# A nanobody against the strand edge and helical face of Pcc1

Target, transcription factor Pcc1 from an unclassified Candidatus Micrarchaeota archaeon: MKAVIETGFANANAAKKALSVMKTTSPKAEDEDDSAAVKRAEVTFSCKGSSLHCVVSAKDFTALRARVTSLLRDLRVVYDAAEAAQGN

Starting nanobody (VHH): QVQLQESGGGLVQAGGSLRLSCAASGNTVRDNYIGWYRQAPGKEREFVAGIYYGTRVYADSVKGRFTISRDNAKNTVYLQMNSLKPEDTAVYYCAALDLDTYNDYWGQGTQVTVSS

Modelled complex:
Amino acid sequence: MKAVIETGFANANAAKKALSVMKTTSPKAEDEDDSAAVKRAEVTFSCKGSSLHCVVSAKDFTALRARVTSLLRDLRVVYDAAEAAQGN
Amino acid sequence: QVQLQESGGGLVQAGGSLRLSCAASGNTVRDNYIGWYRQAPGKEREFVAGIYYGTRVYADSVKGRFTISRDNAKNTVYLQMNSLKPEDTAVYYCAALDLDTYNDYWGQGTQVTVSS
């Protein structure tokens, strides 16, 4: 099962910066040292214009929900930082 | 405590549209993760869409057809459902999730029926 997460930023540069942050702070399911919960969900990140996209793939609802909620917390921090940088 | 009330369900022909509403009380829609879920007879409940601050989440099966939005002044979340298919037939629930405590608060559900 898959979920698509979309976060809109003020411009493409803000979205690219957010992408870089998310890639460096988020664990990947394929890492050998990751916990069983992380291995049960795969995450990919991309930018489309001024939007950051995350695709989460998991075998079951519990794993999907856990990974999505973890990402939502991280994305809020990144979003708030980007808004502060825009003088908002 | 958060109380949630769904509305806007009904019977619609395939290819048609419906807009579901989730009116919240006791808390603000602005500050909480609000999600839509659905359950068809004999199936497990599945995620549909969610909204949290500037972020929207969609199940892959509804991406491009469904749009989640909110009106903070009315403390209400909407699910605009377009290009409806018979497989979208289900009871639709809205839920609020406190991301710090993981406490869930659920509405009673609203029936959506898509005829071919």

The site combines a target strand, Lys2 to Gly8, with a helical face running from Phe61 to Asp80. On that face, hydrophobic Val68 and Leu72 lie among the basic Arg65, Arg73 and Arg76. In the starting design, CDR2 runs along the strand and reaches the helix, while CDR3 meets the arginines. All structures and outcomes here are computed, and none is measured.

Residues are numbered sequentially along each chain, without an antibody numbering scheme. Every mutation is in the nanobody, and each trial is compared with the baseline, the best design up to that point.

## The strand edge and target Arg65

Trial 1 changes Arg56 to Leu in CDR2 and Leu97 to Asp in CDR3, and predicted binding is improved. Position 56 keeps its backbone hydrogen bond with target Glu6. Leu97 only grazes target Arg65 and Thr69, whereas Asp97 forms a salt bridge with Arg65, and binder Leu99 gains contact with target Leu72. The new charge pair is a plausible cause, although neither mutation is tested alone. Both enter the baseline.

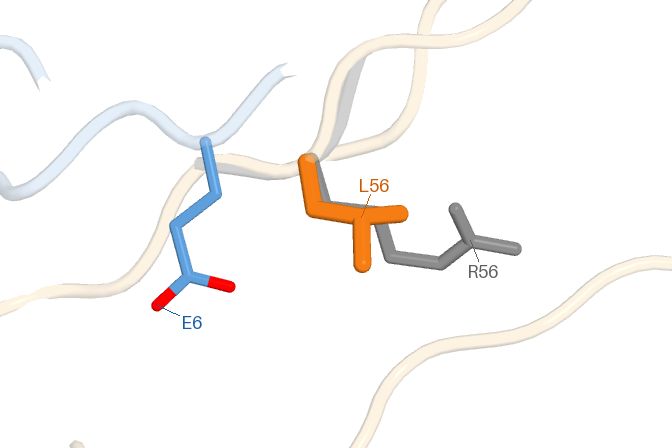
Arg56 to Leu beside target Glu6, with the old side chain gray, the new one orange and target residues blue. In every panel, a dashed line is a polar contact in that particular model; the text follows the consensus of the predictions, so the two can differ.

Trial 2 makes Asp97 to Tyr and Asp104 to Tyr, both in CDR3. Computed binding goes down sharply, and the variant has no reliable docked position. Both aspartates form salt bridges with target Arg65 in the baseline, so replacing them with bulky, neutral rings probably leaves that arginine poorly matched.

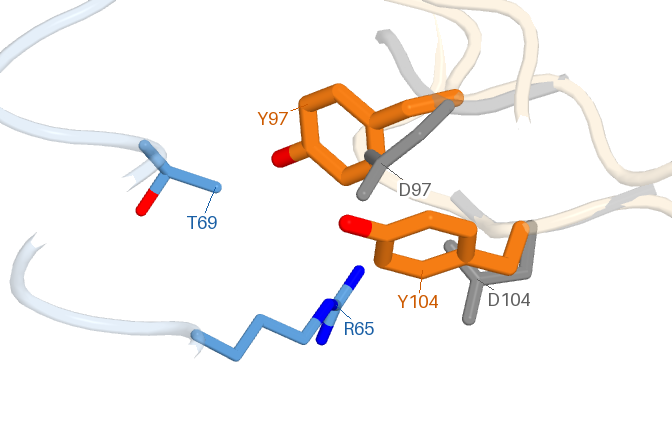
Asp97 to Tyr and Asp104 to Tyr, overlaid on the baseline pose, with target Arg65 and Thr69.

## CDR2 and CDR1 between strand and helix

With Tyr52 to Lys and Gly54 to Ser, trial 3 is expected to be a much weaker binder. The model cannot place it with confidence. Baseline Tyr52 rests against target Leu72 and Arg76 and hydrogen bonds to the latter, while Gly54 makes only glancing contacts. Lysine would remove the ring and bring positive charge toward an arginine, which may explain the loss.

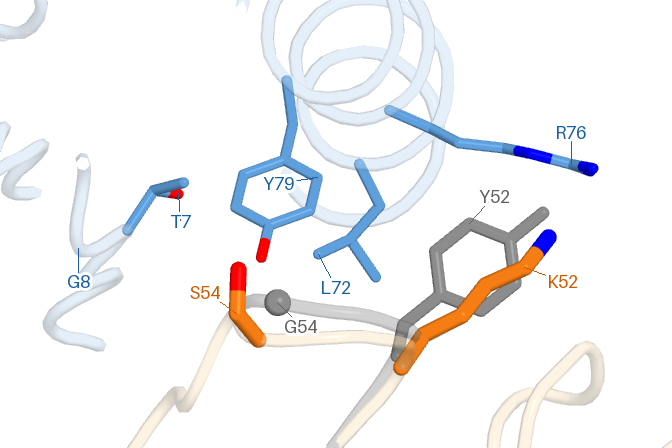
Tyr52 to Lys and Gly54 to Ser, overlaid on the baseline pose, with target Thr7, Leu72, Arg76 and Tyr79.

Trial 4 combines Tyr53 to Ala with Val57 to Leu, and predicted affinity decreases. Alanine gives up the tyrosine's hydrogen bond and packing with target Arg76. Leu57 retains target Ile5 but exchanges Val68 for Leu72. Either the shortened side chain or the shifted packing could be responsible, and a new hydrogen bond from binder Tyr102 to target Arg73 does not compensate.

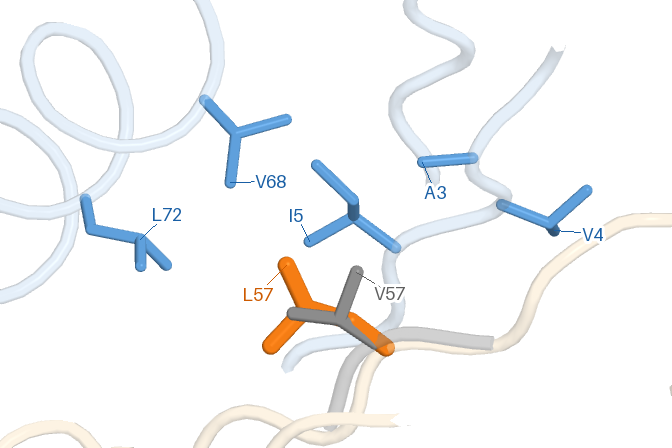
Val57 to Leu with target Ile5, Val68 and Leu72.

Trial 5, Tyr33 to Ile in CDR1 with Tyr53 to Glu, is inferior by the score. Ile33 keeps target Leu72 and adds Thr69, but Glu53 finds no lasting partner, despite a charge that might suit target Arg76. Binder Tyr37 and Val57 gain contacts, while Tyr52 and Leu99 both lose target Leu72, and Leu99 also loses Thr69. This rearranged hydrophobic packing may contribute to the decline.

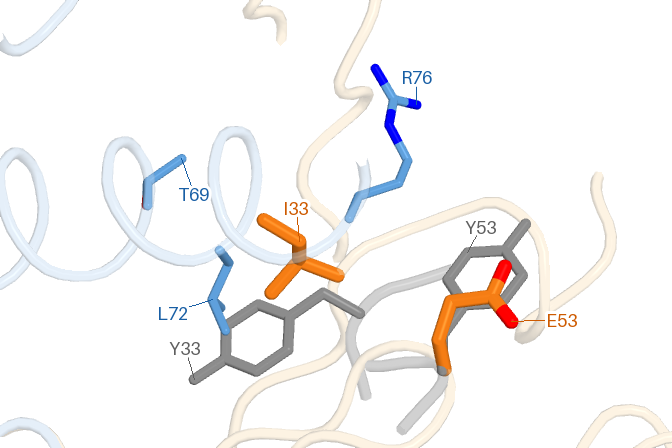
Tyr33 to Ile and Tyr53 to Glu with target Thr69, Leu72 and Arg76.

In trial 6, Val57 to Tyr and Tyr58 to Met leave predicted binding greatly reduced, with no dependable model of the complex. Baseline Val57 sits against target Ile5 and Val68, where a tyrosine may be too large. Tyr58 bonds to target Val4 through the backbone, as methionine could in principle do.

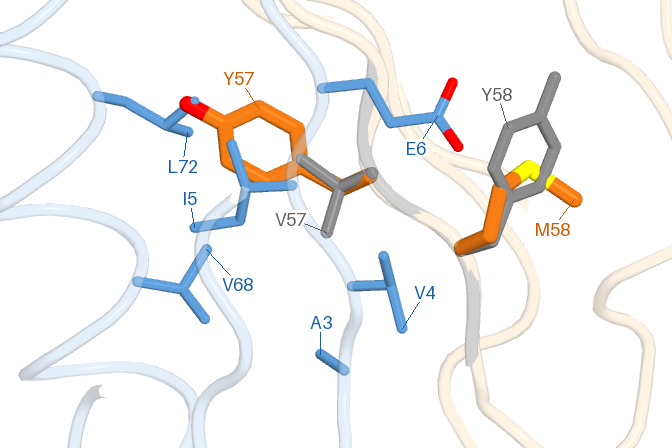
Val57 to Tyr and Tyr58 to Met, overlaid on the baseline pose, with target Val4, Ile5 and Val68.

Trial 7 introduces Leu56 to Asp and Tyr58 to Ile. Predicted affinity decreases steeply, and the binding geometry is uncertain. In the baseline these positions make backbone hydrogen bonds with target Glu6 and Val4, respectively. Aspartate is a poor strand former and would lie near the like-charged Glu6, so it may disturb the pairing.

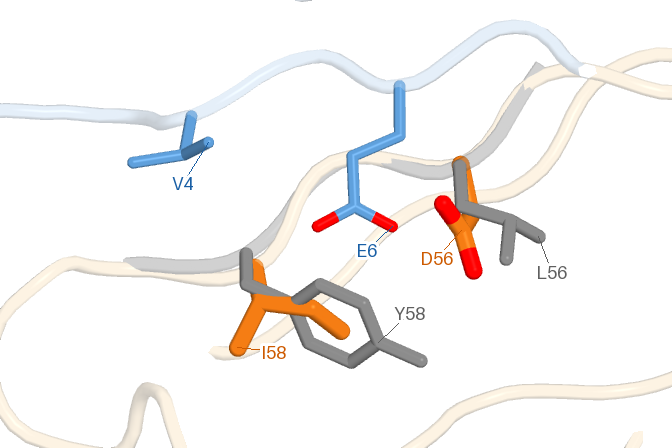
Leu56 to Asp and Tyr58 to Ile, overlaid on the baseline pose, with target Val4 and Glu6.

Tyr52 to Pro and Thr55 to Ile make trial 8 far inferior by the score, and no trustworthy complex emerges. Proline cannot reproduce the ring's contacts with target Leu72 and Arg76, and it constrains the backbone. Isoleucine lacks the hydroxyl with which Thr55 can hydrogen bond to target Thr7. Either loss could unseat CDR2.

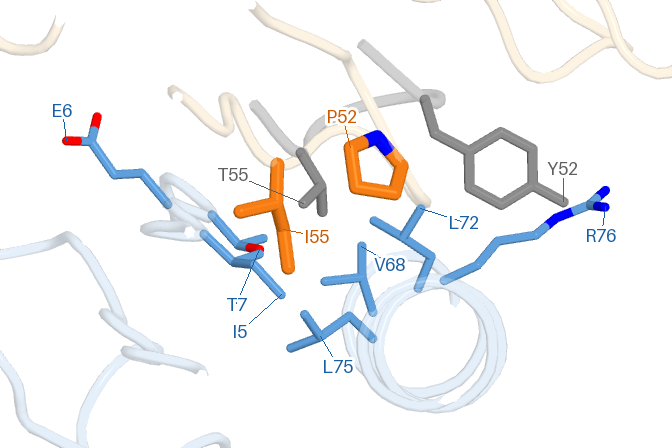
Tyr52 to Pro and Thr55 to Ile, overlaid on the baseline pose, with target Thr7, Leu72 and Arg76.

## The helix arginines and the neighboring strand

Trial 9 changes Tyr53 to Leu and Asp104 to Ser, and computed binding goes up. Both local contacts look lighter: Leu53 only brushes target Arg76, and Ser104 replaces the salt bridge to target Arg65 with a hydrogen bond. Elsewhere, framework Glu44 packs against target Phe61 and hydrogen bonds to its backbone, and binder Asp100 gains a salt bridge with target Arg76, although Val57 loses target Val68. The benefit may come from these indirect adjustments. Both mutations are carried forward.

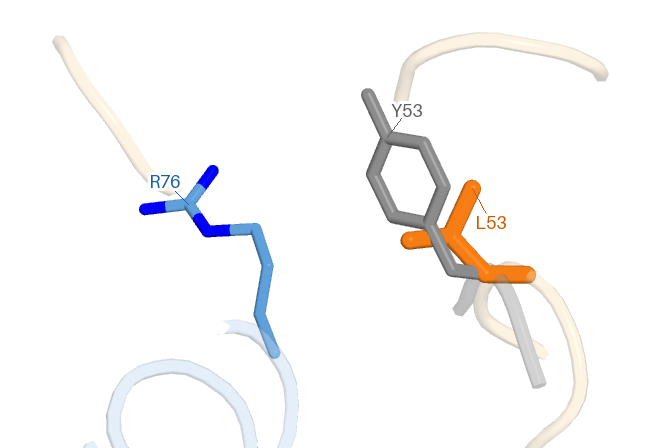
Tyr53 to Leu beside target Arg76.

For trial 10, Thr55 to Val and Leu56 to Asp, predicted binding is strongly reduced. Valine matches threonine in shape and still touches target Leu72, but the hydrogen bond to target Thr7 disappears. Asp56 loses the backbone bond with target Glu6, and binder Asp60 no longer packs against target Lys2. The pattern suggests a loosening along the strand edge.

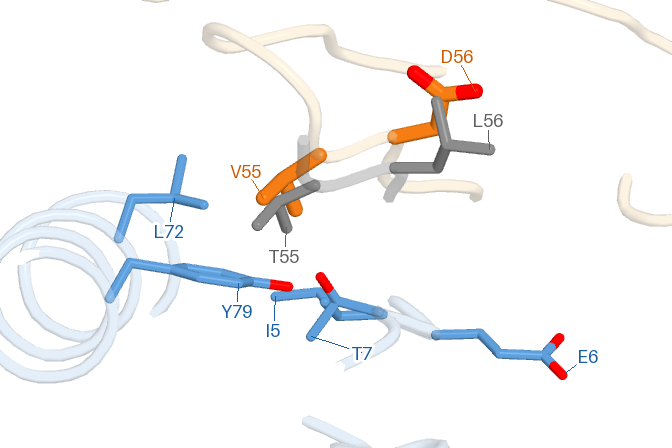
Thr55 to Val and Leu56 to Asp with target Glu6, Thr7 and Leu72.

Trial 11 pairs Tyr58 to Ile with Leu99 to Thr and is expected to be a far weaker binder. Ile58 preserves the backbone bond with target Val4. Leu99 covers target Thr69, Leu72 and Arg73 and makes a backbone hydrogen bond to Arg73, whereas the smaller, polar Thr99 scarcely reaches that arginine. Binder Tyr33 also loses target Thr69, while Tyr102 gains a hydrogen bond to Arg73. Lost helix coverage is the likelier cause, although Ile58 may contribute.

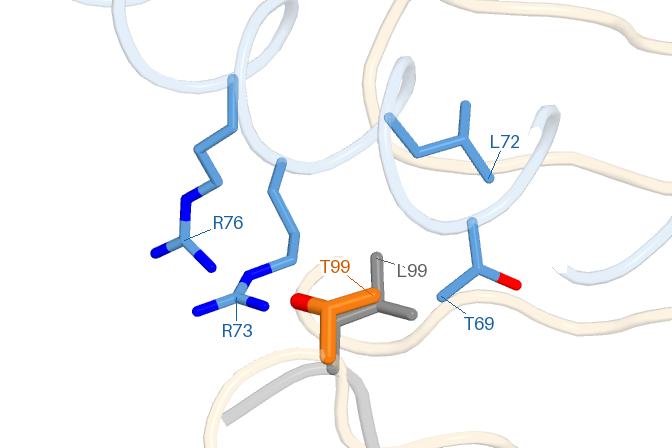
Leu99 to Thr with target Thr69, Leu72, Arg73 and Arg76.

Trial 12 makes Leu99 to Lys and Asp100 to Glu. Computed binding goes down markedly, and the nanobody's placement becomes uncertain. Glutamate retains the charge that pairs Asp100 with target Arg76. Lysine is more suspect, because it puts a positive charge where leucine packs against target Leu72 and Arg73.

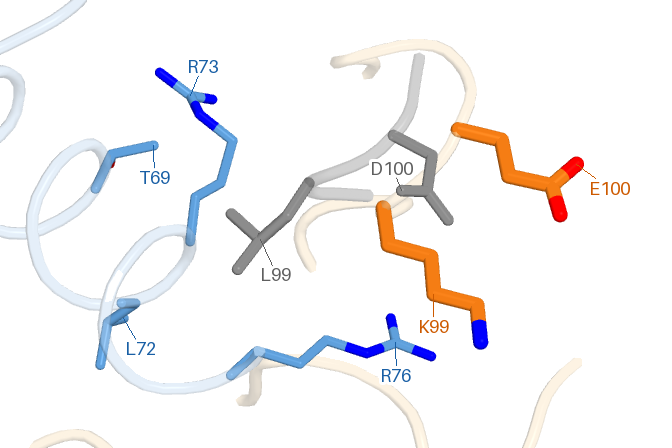
Leu99 to Lys and Asp100 to Glu with target Thr69, Leu72, Arg73 and Arg76.

With Ala59 to Gln in CDR2 and Tyr102 to Phe in CDR3, trial 13 leaves predicted binding essentially unchanged. Position 59 remains on the fringe of target Lys2 and Ala3, and Phe102 lies against target Arg73 as the tyrosine does, suggesting that the hydroxyl is dispensable. Binder Val57 regains target Val68 without evident benefit. Neither mutation is kept.

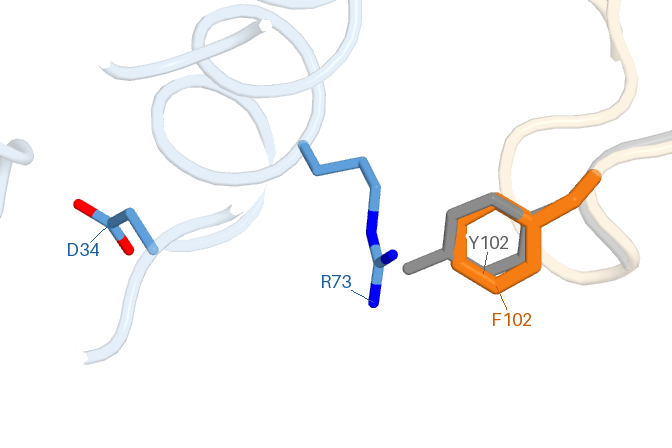
Tyr102 to Phe with target Asp34 and Arg73.

Trial 14 introduces Tyr33 to Arg and Leu56 to Pro, and predicted affinity decreases greatly. No convincing docked arrangement is found. Baseline Tyr33 covers target Thr69 and Leu72, where arginine would add positive charge to an already basic helix. Proline lacks an amide hydrogen and could disrupt the backbone pairing with target Glu6.

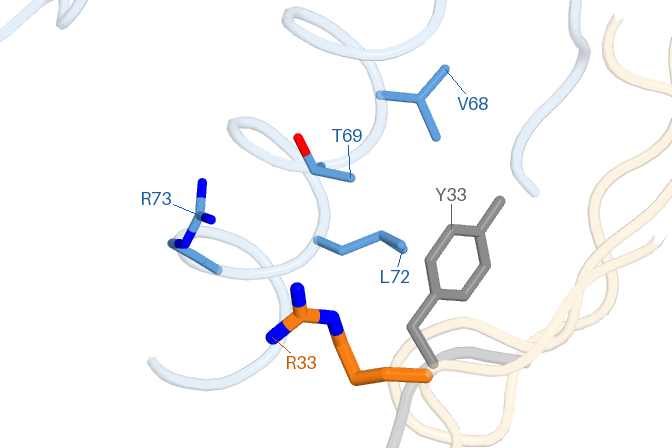
Tyr33 to Arg, overlaid on the baseline pose, with target Val68, Thr69, Leu72 and Arg73.

## The CDR2 turn and the helix from Leu72 to Asp80

Trial 15, Leu53 to Arg with Gly54 to Val, is expected to be a stronger binder. Leu53 hardly meets target Arg76, whereas Arg53 packs against it and reaches target Asp80 to form a salt bridge. Gly54 only skims the target strand, but Val54 supplies a hydrophobic side chain against target Tyr79. Together these contacts appear to outweigh the proximity of the two arginines. Both mutations join the baseline.

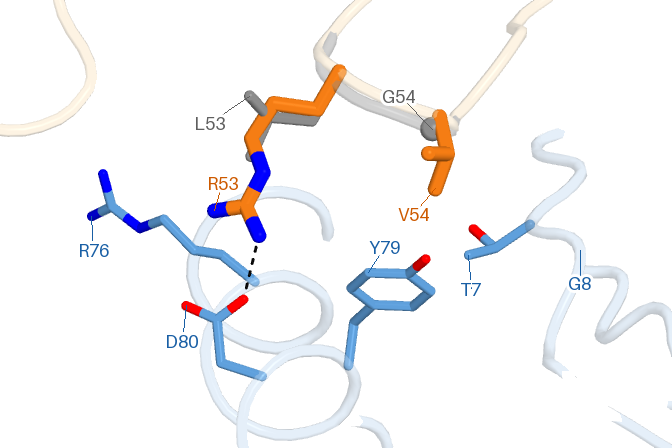
Leu53 to Arg and Gly54 to Val with target Arg76, Tyr79 and Asp80.

In trial 16, Tyr52 to Gly and Asp100 to Lys give a variant that is far inferior by the score and cannot be docked reliably. Glycine removes the ring that contacts target Leu72 and Arg76, and lysine reverses the charge that pairs with Arg76. The two mutations thus probably deprive the same arginine of two partners.

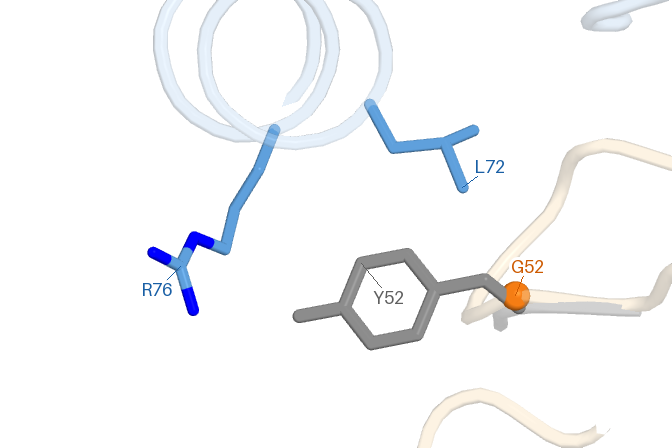
Tyr52 to Gly, overlaid on the baseline pose, with target Leu72 and Arg76.

Trial 17 changes Asp100 to Glu and Tyr102 to Asp, and computed binding stays about level. Glu100 maintains the salt bridge with target Arg76, while Asp102 trades ring packing on target Arg73 for a salt bridge. The tolerance of glutamate here points to Lys99 as the main liability in trial 12. The baseline is retained.

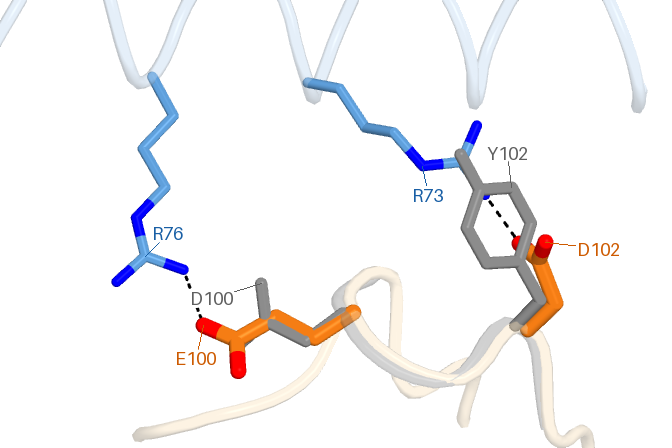
Asp100 to Glu and Tyr102 to Asp with target Arg73 and Arg76.

Trial 18 makes Tyr52 to Trp and Ser104 to Gly, and predicted binding is reduced. Trp52 keeps target Leu72 and Arg76 and adds Leu75, but loses the hydrogen bond to Arg76. Binder Thr55 gains packing on target Thr7, yet Arg53 loses target Arg76 and Asp80, perhaps displaced by the larger ring. Gly104 also gives up the hydrogen bond to target Arg65.

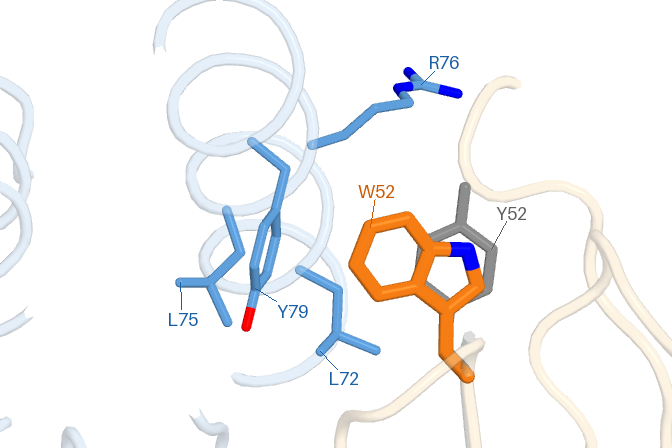
Tyr52 to Trp with target Leu72, Leu75, Arg76 and Tyr79.

With Arg53 to Lys and Thr55 to Leu in trial 19, predicted affinity decreases sharply. Lys53 keeps the charge but holds neither target Arg76 nor Asp80. Leu55 packs against target Thr7 and Leu72 without the hydrogen bond to Thr7, and binder Leu56 loses its backbone bond with target Glu6. New contacts from binder Tyr37 and Tyr102 do not offset what looks like a slipping of CDR2.

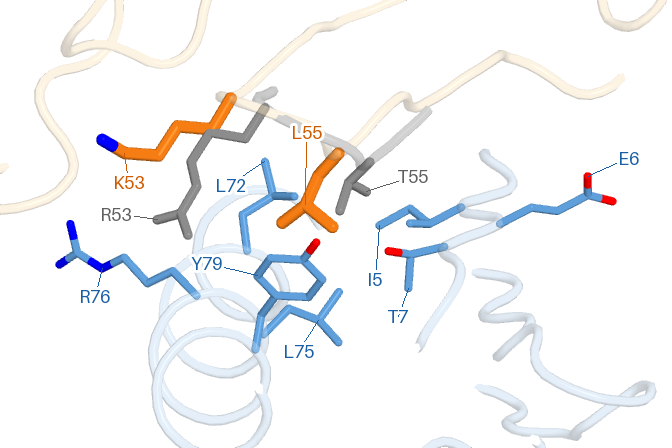
Arg53 to Lys and Thr55 to Leu with target Glu6, Thr7, Leu72 and Arg76.

## The whole interface

The best design comes from trial 15 and has this sequence: QVQLQESGGGLVQAGGSLRLSCAASGNTVRDNYIGWYRQAPGKEREFVAGIYRVTLVYADSVKGRFTISRDNAKNTVYLQMNSLKPEDTAVYYCAADDLDTYNSYWGQGTQVTVSS

It carries Arg53, Val54, Leu56, Asp97 and Ser104 as its mutations. Its predicted binding is greatly improved over the start, and its interface is modelled with confidence.

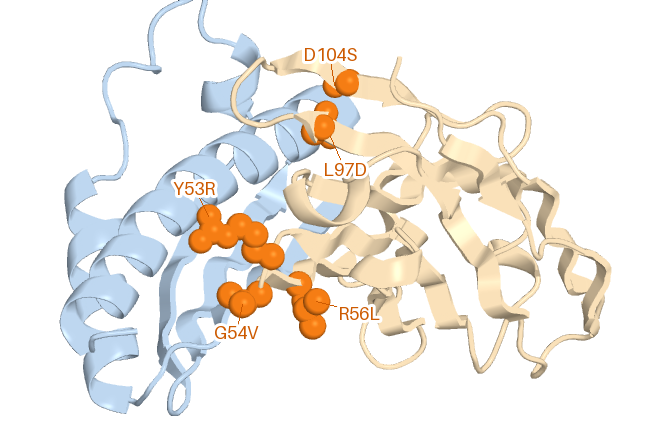
The final complex, with the target pale blue, the nanobody pale orange and side chains that differ from the start as orange spheres.

The predictions favor a binder that pairs with the target strand while covering the adjacent helix. Binder Leu56, Tyr58 and Asp60 make backbone bonds to target Glu6, Val4 and Lys2, and Thr55 hydrogen bonds to target Thr7. Tyr33, Tyr52 and Leu99 supply ring or aliphatic surface around target Leu72, compact Val57 meets target Ile5, and framework Tyr37, Glu44 and Arg45 surround target Phe61.

Charge is favored where it has a specific partner: binder Asp97, supported by polar Ser104, at target Arg65; an acidic residue at position 100 for target Arg76; and Arg53 for target Asp80, beside hydrophobic Val54 on target Tyr79. Binder positions 59 and 102 appear more permissive.

Because mutations come in pairs, individual effects remain inferences. With that limit, the predictions argue against replacing Tyr52 or Tyr58, removing the hydroxyl of Thr55, placing aspartate or proline at 56, enlarging Val57, shrinking Leu99, or adding positive charge at binder positions 33, 99 or 100.